Shaping a minibinder for a universal stress protein

A lone histidine sits on a helix in the binding site of our target, a universal stress protein A (UpsA) domain protein from Halobacteriales. A 68-residue minibinder meets it with both a strand and a helix: the strand pairs with one of the target's own, while the helix and a second one lie against the target's helices. All structures and binding effects described here are computed, not measured, and may be mistaken.

Target sequence: MERALVVVDDTEASLEMLQKAGEIAEGLGAKLYLFGTLDPEEFDEARETLDTIGEVENTSYTDSDILKTVHNSLNETIEEVFTEPDFEYETVGAVAGEGDRASKVIEAAEKFECEHIFLSGRKRSPTGKALFGDTVQSVLLDFDGEVTVNLQ

Starting binder sequence: QEEEESESDDGDPDFYRMKGKSKENKEEEEEAYRLYRRIMLFKYLKKYFKPRGYTDKEIARIALKILQ

The two are predicted to dock like this:
């Protein structure tokens, strides 16, 4: 494992996964790509916000400016989990909702040549509800590589 | 190559990538942080001021004044 993608959200399980992935990356000298998302509604709200602020500042903002907020959210998460990370990492932000989060995860892993994906998810419900919108299940089915999953 | 994201900015960017925090990228980190603070403060103030009849522009001016 030389490069891995870590899917990060605000759940306790994803923080635990990030801590484990960081320990592994340090031990192997691997690089981590920390992946976070804004859903389309969050992205649209941020765009409206920046358009309003830009009118007041007499400047304009791009879609890339909106995705910079994912970088800062990921930095806050990294600082919560690590005092000083001693692994090489980059942040990756994207717009993704429940319907396309798995494809965005796989596309990111392929784009950055990651051999391994770290993610967390919920255990399958007795009624099978986890099959709908379950990023974990879709990644396990479709990714040509190694996957580590923390189920809660 | 790591320049691919810059060159593909002509369409919808699928991914925004940024190197991890370091002394080498301090200016880029500061720029991203300034933007983040603007959005987060605006969202916070909007929760309070929007129900009280303030416009989004008025809320943005308040946010920017606080951040000065």
């Amino acid at each position: 494992m030389e490069r891995a993608l870590v899917v990060v959200d605000d759940t306790e399980a994803s923080l635990e996964m990030l801590q484990k992935a960081g320990e592994i990356a340090e031990g192997l000298g691997a690089k981590l790509y920390l992946f976070g998302t804004l859903d389309p509604e969050e992205f649209d709200e941020a765009r409206e916000t920046l358009d309003t602020i830009g009118e007041v500042e007499n400047t304009s903002y791009t879609d890339s400016d909106i995705l910079k907020t994912v970088h800062n959210s990921l930095n806050e998460t990294i600082e919560e989990v690590f005092t000083e990370p001693d692994f090489e990492y980059e942040t990756v932000g994207a717009v993704a909702g429940e319907g396309d989060r798995a494809s965005k995860v796989i596309e990111a892993a392929e784009k950055f040549e990651c051999e391994h994906i770290f993610l967390s998810g919920r255990k399958r419900s007795p009624t099978g509800k986890a099959l709908f919108g379950d990023t974990v299940q879709s990644v396990l089915l479709d990714f040509d590589g190694e996957v580590t999953v923390n189920l809660q | 190559q790591e320049e691919e994201e810059s060159e593909s900015d002509d369409g919808d960017p699928d991914f925004y990538r940024m190197k991890g925090k370091s002394k080498e990228n301090k200016e880029e980190e500061e720029e991203a942080y300034r933007l983040y603070r603007r959005i987060m403060l605006f969202k916070y103030l909007k929760k309070y001021f929007k129900p009280r009849g303030y416009t989004d522009k008025e809320i943005a001016r308040i946010a920017l004044k606080i951040l000065q």

Each trial mutates the working design, the best binder so far, and is compared with it.

Trial 1 changes glutamate 5 to tryptophan and alanine 32 to tyrosine, which is expected to weaken the complex. Loop position 5 makes no lasting contact either way. In the first helix, the new tyrosine spreads over target Lys68, Thr69, His71 and Asn72, but binder Glu29 loses its hydrogen bond to target His71, and binder Tyr36 its bond to target Glu76. The ring probably crowds its neighbours.

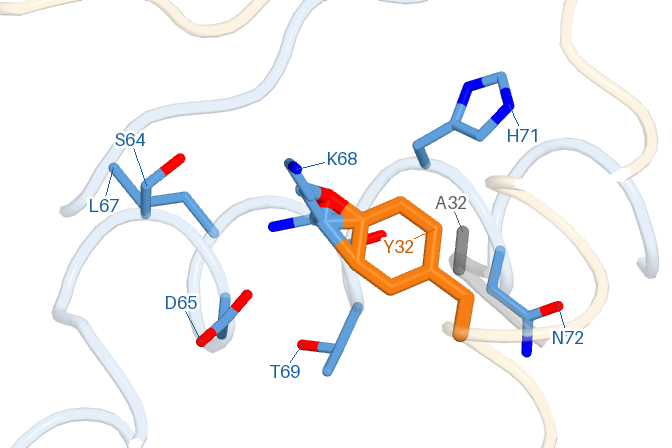
Alanine 32 to tyrosine near target Lys68, His71 and Asn72, with the old side chain gray, the new one orange and target residues blue. Here and below, any dashes link polar atoms that lie close in one sampled model; the text follows the consensus of the predictions, so the two can differ.

Trial 2 takes tyrosine 36 to leucine and arginine 38 to tyrosine, and the model suggests that affinity falls. Leucine keeps target Thr69 but gives up Asn72 and the hydrogen bond to Glu76. The new tyrosine rests on target Ile53 but cannot replace arginine's salt bridge to Glu57. Either loss from the first helix could be responsible.

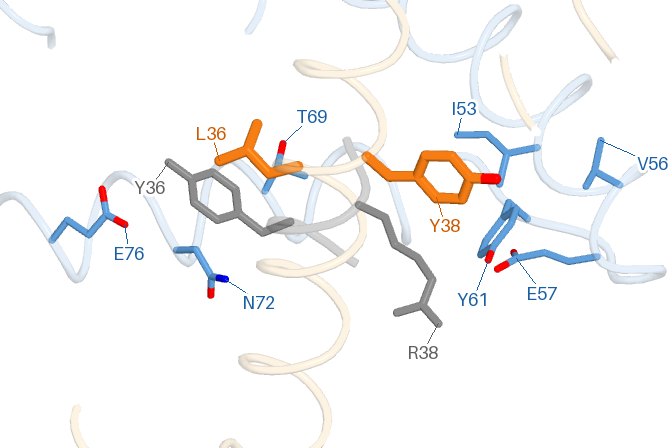
Tyrosine 36 to leucine and arginine 38 to tyrosine, with target Ile53, Glu57, Thr69 and Glu76.

Trial 3 evaluates glycine 20 to glutamine and lysine 21 to proline, which are predicted neither to help nor to hurt binding. In this loop after the strand, proline forfeits a salt bridge to target Glu79. Glutamine preserves the backbone pairing with target Tyr89 and adds contacts there and at Glu88, perhaps compensating. The working design stays unchanged.

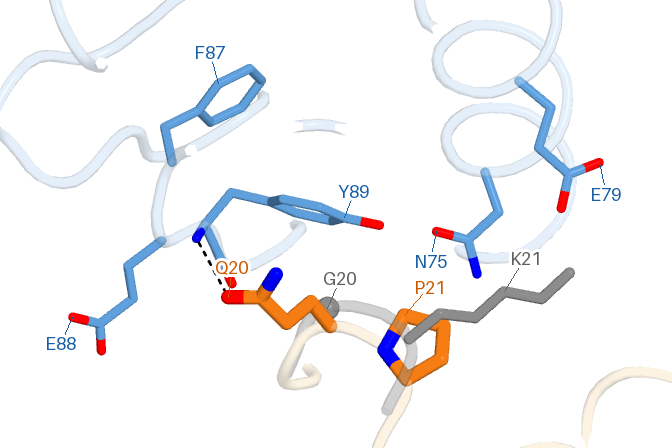
Glycine 20 to glutamine and lysine 21 to proline, with target Glu79, Glu88 and Tyr89.

Trial 4 changes tyrosine 16 to leucine and glutamate 31 to tyrosine, giving a stronger binder by the model's reckoning. On the strand, leucine lets go of target Ser64 but retains Leu67, Lys68 and the backbone pairing with Gly93. On the first helix, tyrosine trades a salt bridge with target Lys68 for packing against Lys68 and Asp65, plus a hydrogen bond to Asp65. Either the compact leucine or the broad ring may fit better, and both are carried forward.

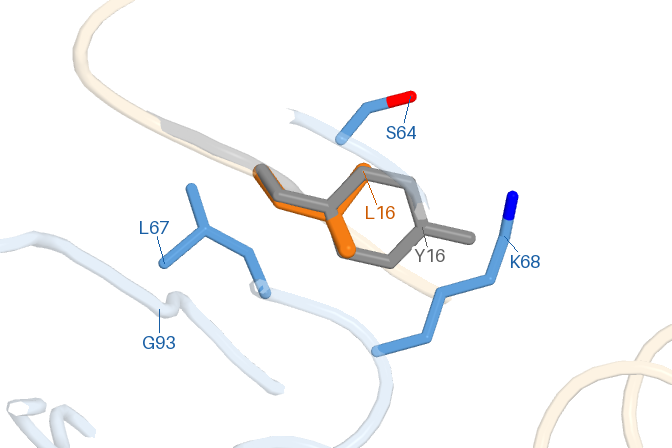
Tyrosine 16 to leucine, with target Ser64, Leu67, Lys68 and Gly93.

Trial 5, leucine 35 to arginine with lysine 43 to arginine, is predicted to be strongly affinity-lowering. Position 43 only grazes the target. Binder Leu35 lay against target Tyr61, Asp65 and Lys68; its replacement forms a salt bridge with Asp65, while binder Tyr31 loses hold of that residue. The new charge may compete with a neighbour in a place better suited to a nonpolar side chain.

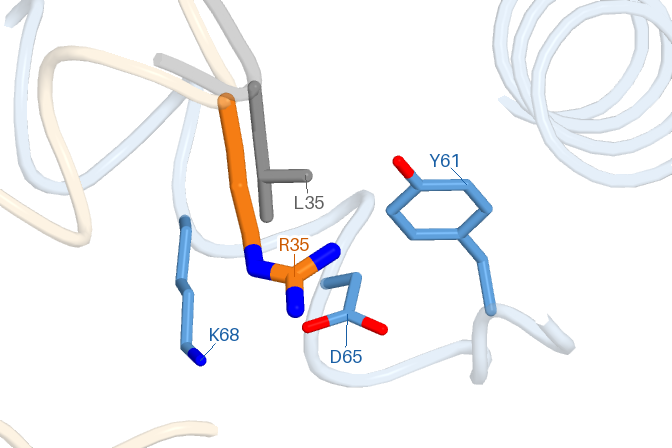
Leucine 35 to arginine, with target Tyr61, Asp65 and Lys68.

In trial 6, lysine 21 to arginine and leucine 64 to lysine are expected to weaken the complex. Arginine preserves the salt bridge to target Glu79. The likelier cause lies in the second helix, where leucine covered target Ile53, Val56 and Glu57, and lysine hardly reaches this largely hydrophobic patch.

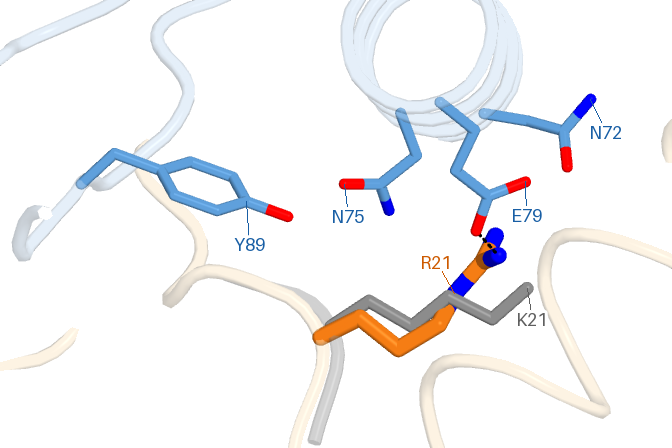
Lysine 21 to arginine, with target Asn75, Glu79 and Tyr89.

Trial 7 takes methionine 18 to glutamine and phenylalanine 42 to threonine, leaving modelled affinity lower. The strand's glutamine still touches target His71, and the first helix's threonine still touches target Thr49, but binder Glu29 loses its hydrogen bond to the histidine. That loss, or the smaller nonpolar surface of both replacements, may explain the decline.

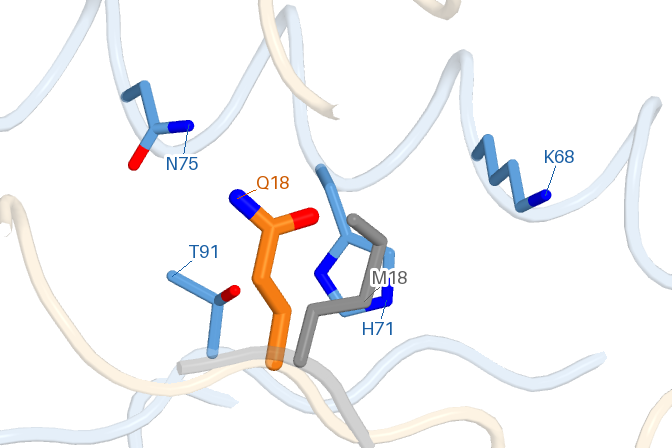
Methionine 18 to glutamine, with target His71 and Thr91.

Trial 8 evaluates arginine 17 to glutamine and lysine 57 to threonine, which make little difference to predicted binding. On the strand, glutamine stays against target Glu90 and Phe112, with a hydrogen bond replacing the salt bridge to Glu90. On the second helix, threonine drops the salt bridge to target Glu55. Neither charge pair seems essential, and neither mutation is kept.

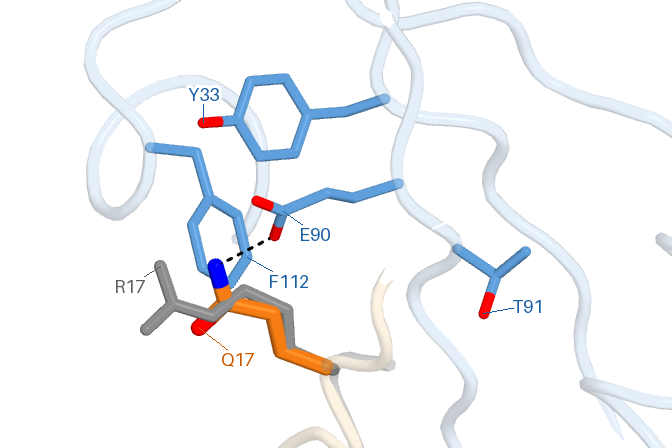
Arginine 17 to glutamine, with target Glu90 and Phe112.

Trial 9 changes isoleucine 39 to valine and alanine 60 to tyrosine, making a weaker binder by the model's reckoning. Valine, in the first helix, keeps target Leu50 and adds Thr49 and Thr69. Tyrosine, in the second, extends from target Ile53 to Val56 and Glu57. Despite these gains, binder Arg38 and Leu64 both lose target Ile53, suggesting that the ring displaces them.

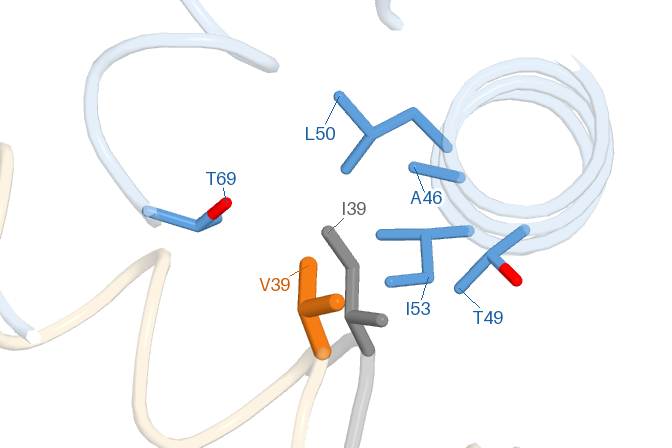
Isoleucine 39 to valine, with target Thr49, Leu50 and Thr69.

Trial 10, glycine 11 to proline with proline 13 to glycine, is classed by the model as affinity-preserving. Neither loop position had a lasting contact. The new proline's backbone hydrogen-bonds to target Lys111 and the glycine brushes it, apparently to little effect. The pair is set aside.

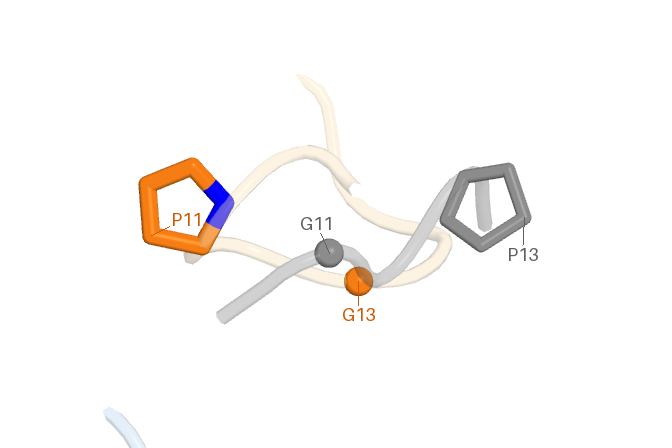
Glycine 11 to proline and proline 13 to glycine, with no target residue near enough to draw.

In trial 11, phenylalanine 15 to proline and arginine 38 to histidine are expected to weaken the complex greatly. The phenylalanine nestled among target Phe35, Val92, Ala94, Lys104, Glu107, Ala108 and Lys111; proline holds none of them. The binder shifts, and its Leu16 loses both its packing and its backbone pairing with target Gly93. Emptying this pocket is probably the main cause, although histidine also gives up the salt bridge to target Glu57.

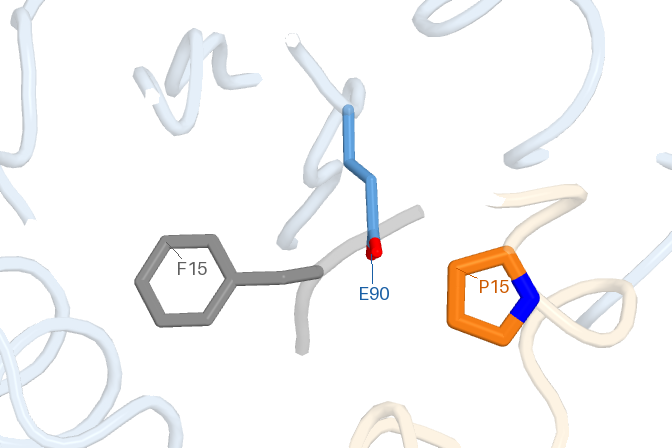
Phenylalanine 15 to proline near target Glu90, with the old binder laid onto the new pose.

Trial 12 takes leucine 16 to tryptophan and tyrosine 33 to glutamine, and the model suggests that affinity drops. Position 33 only skims target Asn72 in either form. Tryptophan keeps leucine's contacts and reaches target Ser64, as the original tyrosine did. The contacts offer no clear explanation, though a bulky ring may fit less comfortably here.

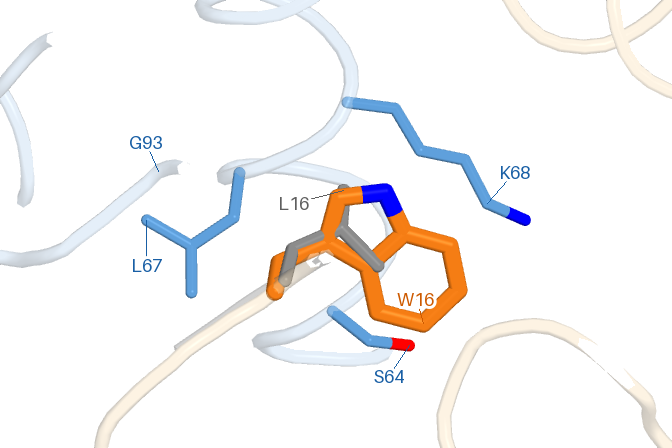
Leucine 16 to tryptophan, with target Ser64, Leu67 and Lys68.

Trial 13 evaluates aspartate 10 to glutamate and aspartate 14 to valine, which neither help nor hurt predicted binding. Loop position 10 remains free of the target. Valine abandons a salt bridge to target Lys104 for glancing contact with Gly93 and Ala94, so that bridge appears dispensable. The working design is retained.

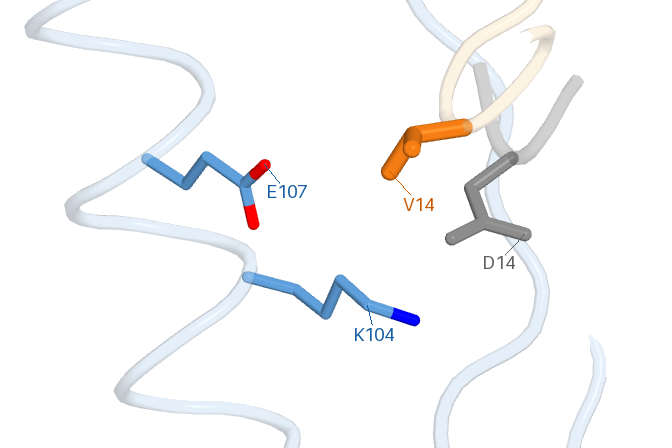
Aspartate 14 to valine, with target Lys104 and Glu107.

Trial 14 changes aspartate 14 to glutamine and isoleucine 39 to valine, and the model reckons this a stronger binder. Glutamine exchanges the salt bridge for packing against target Lys104 and a hydrogen bond to Glu107. A neutral amide may suit these opposite charges better than aspartate, which would repel the glutamate. Valine keeps target Leu50. Neither mutation is tested alone, and both enter the working design.

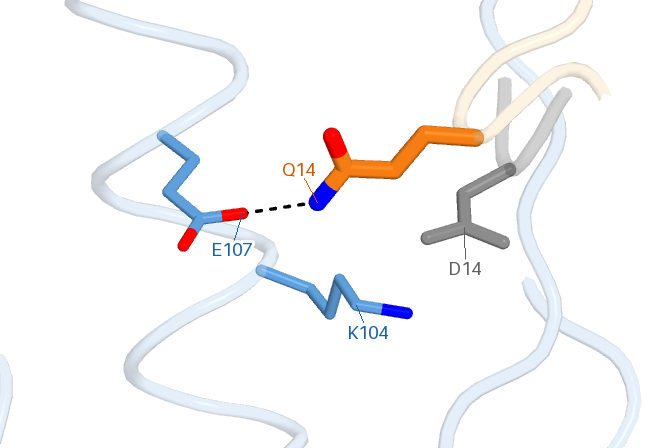
Aspartate 14 to glutamine, with target Lys104 and Glu107.

Trial 15, glutamine 14 to methionine with leucine 16 to phenylalanine, is predicted to be affinity-lowering. Methionine leaves target Lys104 and Glu107, sacrificing the hydrogen bond, while phenylalanine has the same partners as leucine. The lost polar contact, the return of a ring at position 16, or both may be to blame.

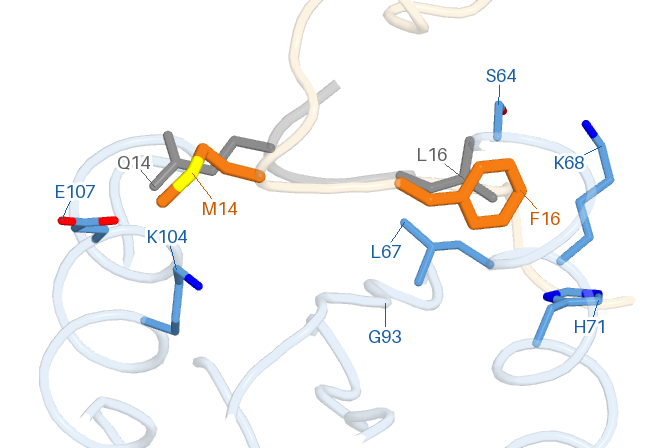
Glutamine 14 to methionine and leucine 16 to phenylalanine, with target Leu67, Lys68, Lys104 and Glu107.

In trial 16, glycine 20 to lysine and tyrosine 33 to leucine are expected to leave the complex about as stable. Lysine maintains the backbone pairing with target Tyr89 and adds a hydrogen bond to the backbone of Phe87, while binder Lys21 loses its bond to target Tyr89. These changes may cancel, and position 33 remains peripheral. Neither mutation is adopted.

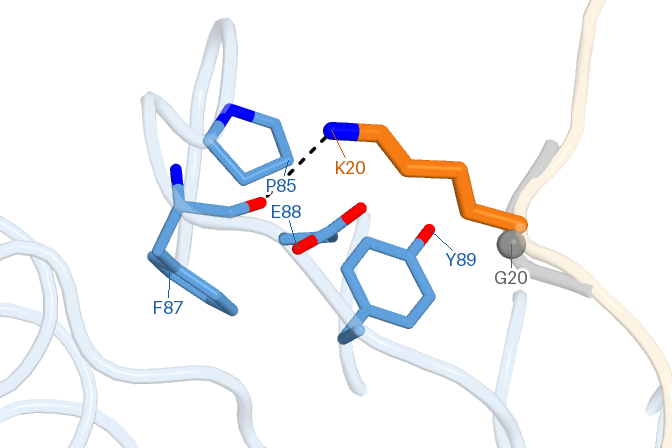
Glycine 20 to lysine, with target Phe87 and Tyr89.

Trial 17 takes glycine 20 to tryptophan and lysine 21 to leucine, leaving modelled affinity far lower. Tryptophan leans on target Tyr89 but loses the backbone pairing, and leucine gives up all of lysine's contacts. Trial 3 tolerated the loss of lysine with that pairing intact, so the broken backbone bond is the likelier cause.

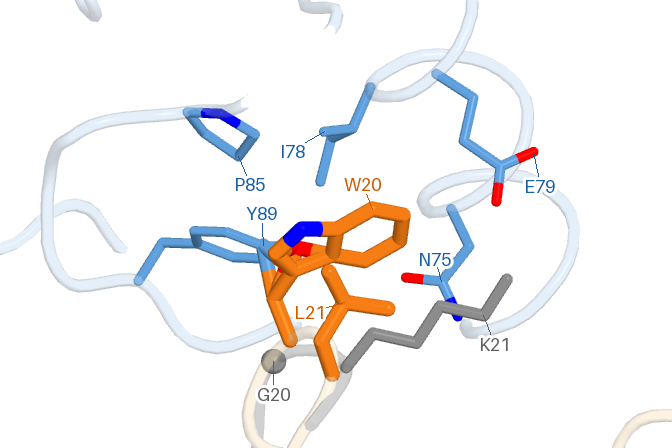
Glycine 20 to tryptophan and lysine 21 to leucine, with target Asn75, Glu79 and Tyr89.

Trial 18, proline 13 to glutamine with arginine 17 to histidine, is classed by the model as affinity-preserving. Position 13 loses only a faint touch on target Leu67. Histidine, like glutamine in trial 8, lies against target Glu90 and Phe112 and substitutes a hydrogen bond for the salt bridge, which again seems sufficient. The working design stands.

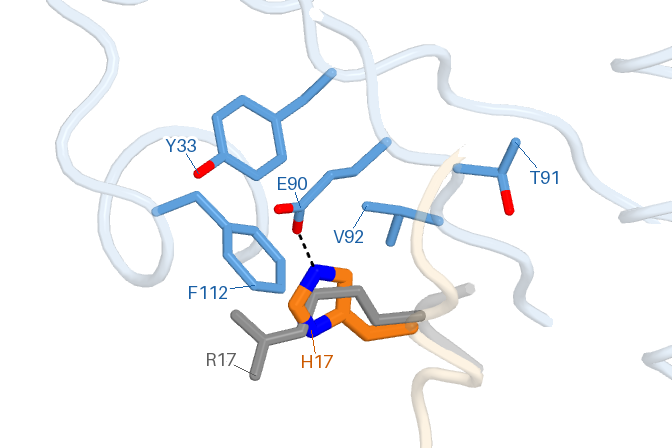
Arginine 17 to histidine, with target Glu90 and Phe112.

The best design overall comes from trial 14 and is predicted to bind far better than the start. It carries aspartate 14 to glutamine, tyrosine 16 to leucine, glutamate 31 to tyrosine and isoleucine 39 to valine, and its interface is modelled with confidence.

Final binder sequence: QEEEESESDDGDPQFLRMKGKSKENKEEEEYAYRLYRRVMLFKYLKKYFKPRGYTDKEIARIALKILQ

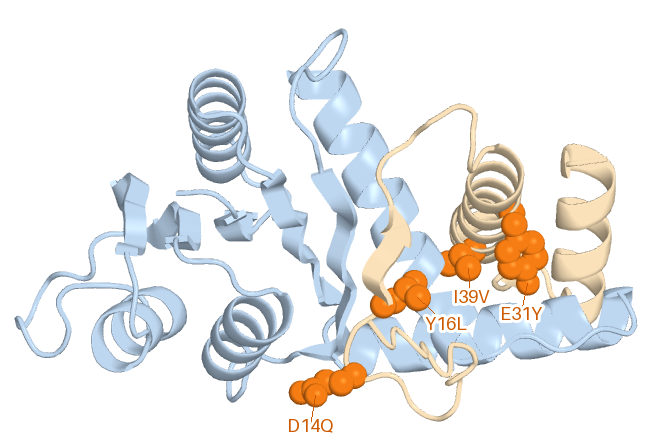
The final complex, with the target pale blue, the binder pale orange and side chains that differ from the start as orange spheres.

Against this target, the predictions favor a binder whose Phe15 fills the pocket around target Phe35 and Val92, and whose backbone at positions 16, 18 and 20 pairs with target Gly93, Thr91 and Tyr89. Because mutations came in pairs, individual preferences are inferred: a neutral amide at binder position 14, leucine over an aromatic at 16, and a hydrogen-bonding side chain, not necessarily charged, at 17.

Along the binder's helices, the predictions favor Tyr31 and a nonpolar Leu35 beside target Asp65 and Lys68, with hydrophobic side chains at 39, 42 and 64 covering the target helix that bears Leu50, Ile53 and Val56. They also favor keeping the polar links from binder Glu29, Tyr36 and Arg38 to target His71, Glu76 and Glu57, respectively. They disfavor large rings at binder positions 20, 32 and 60, positive charge at 35 and 64, and proline at 15, most of which appear to cost contacts that the binder already makes.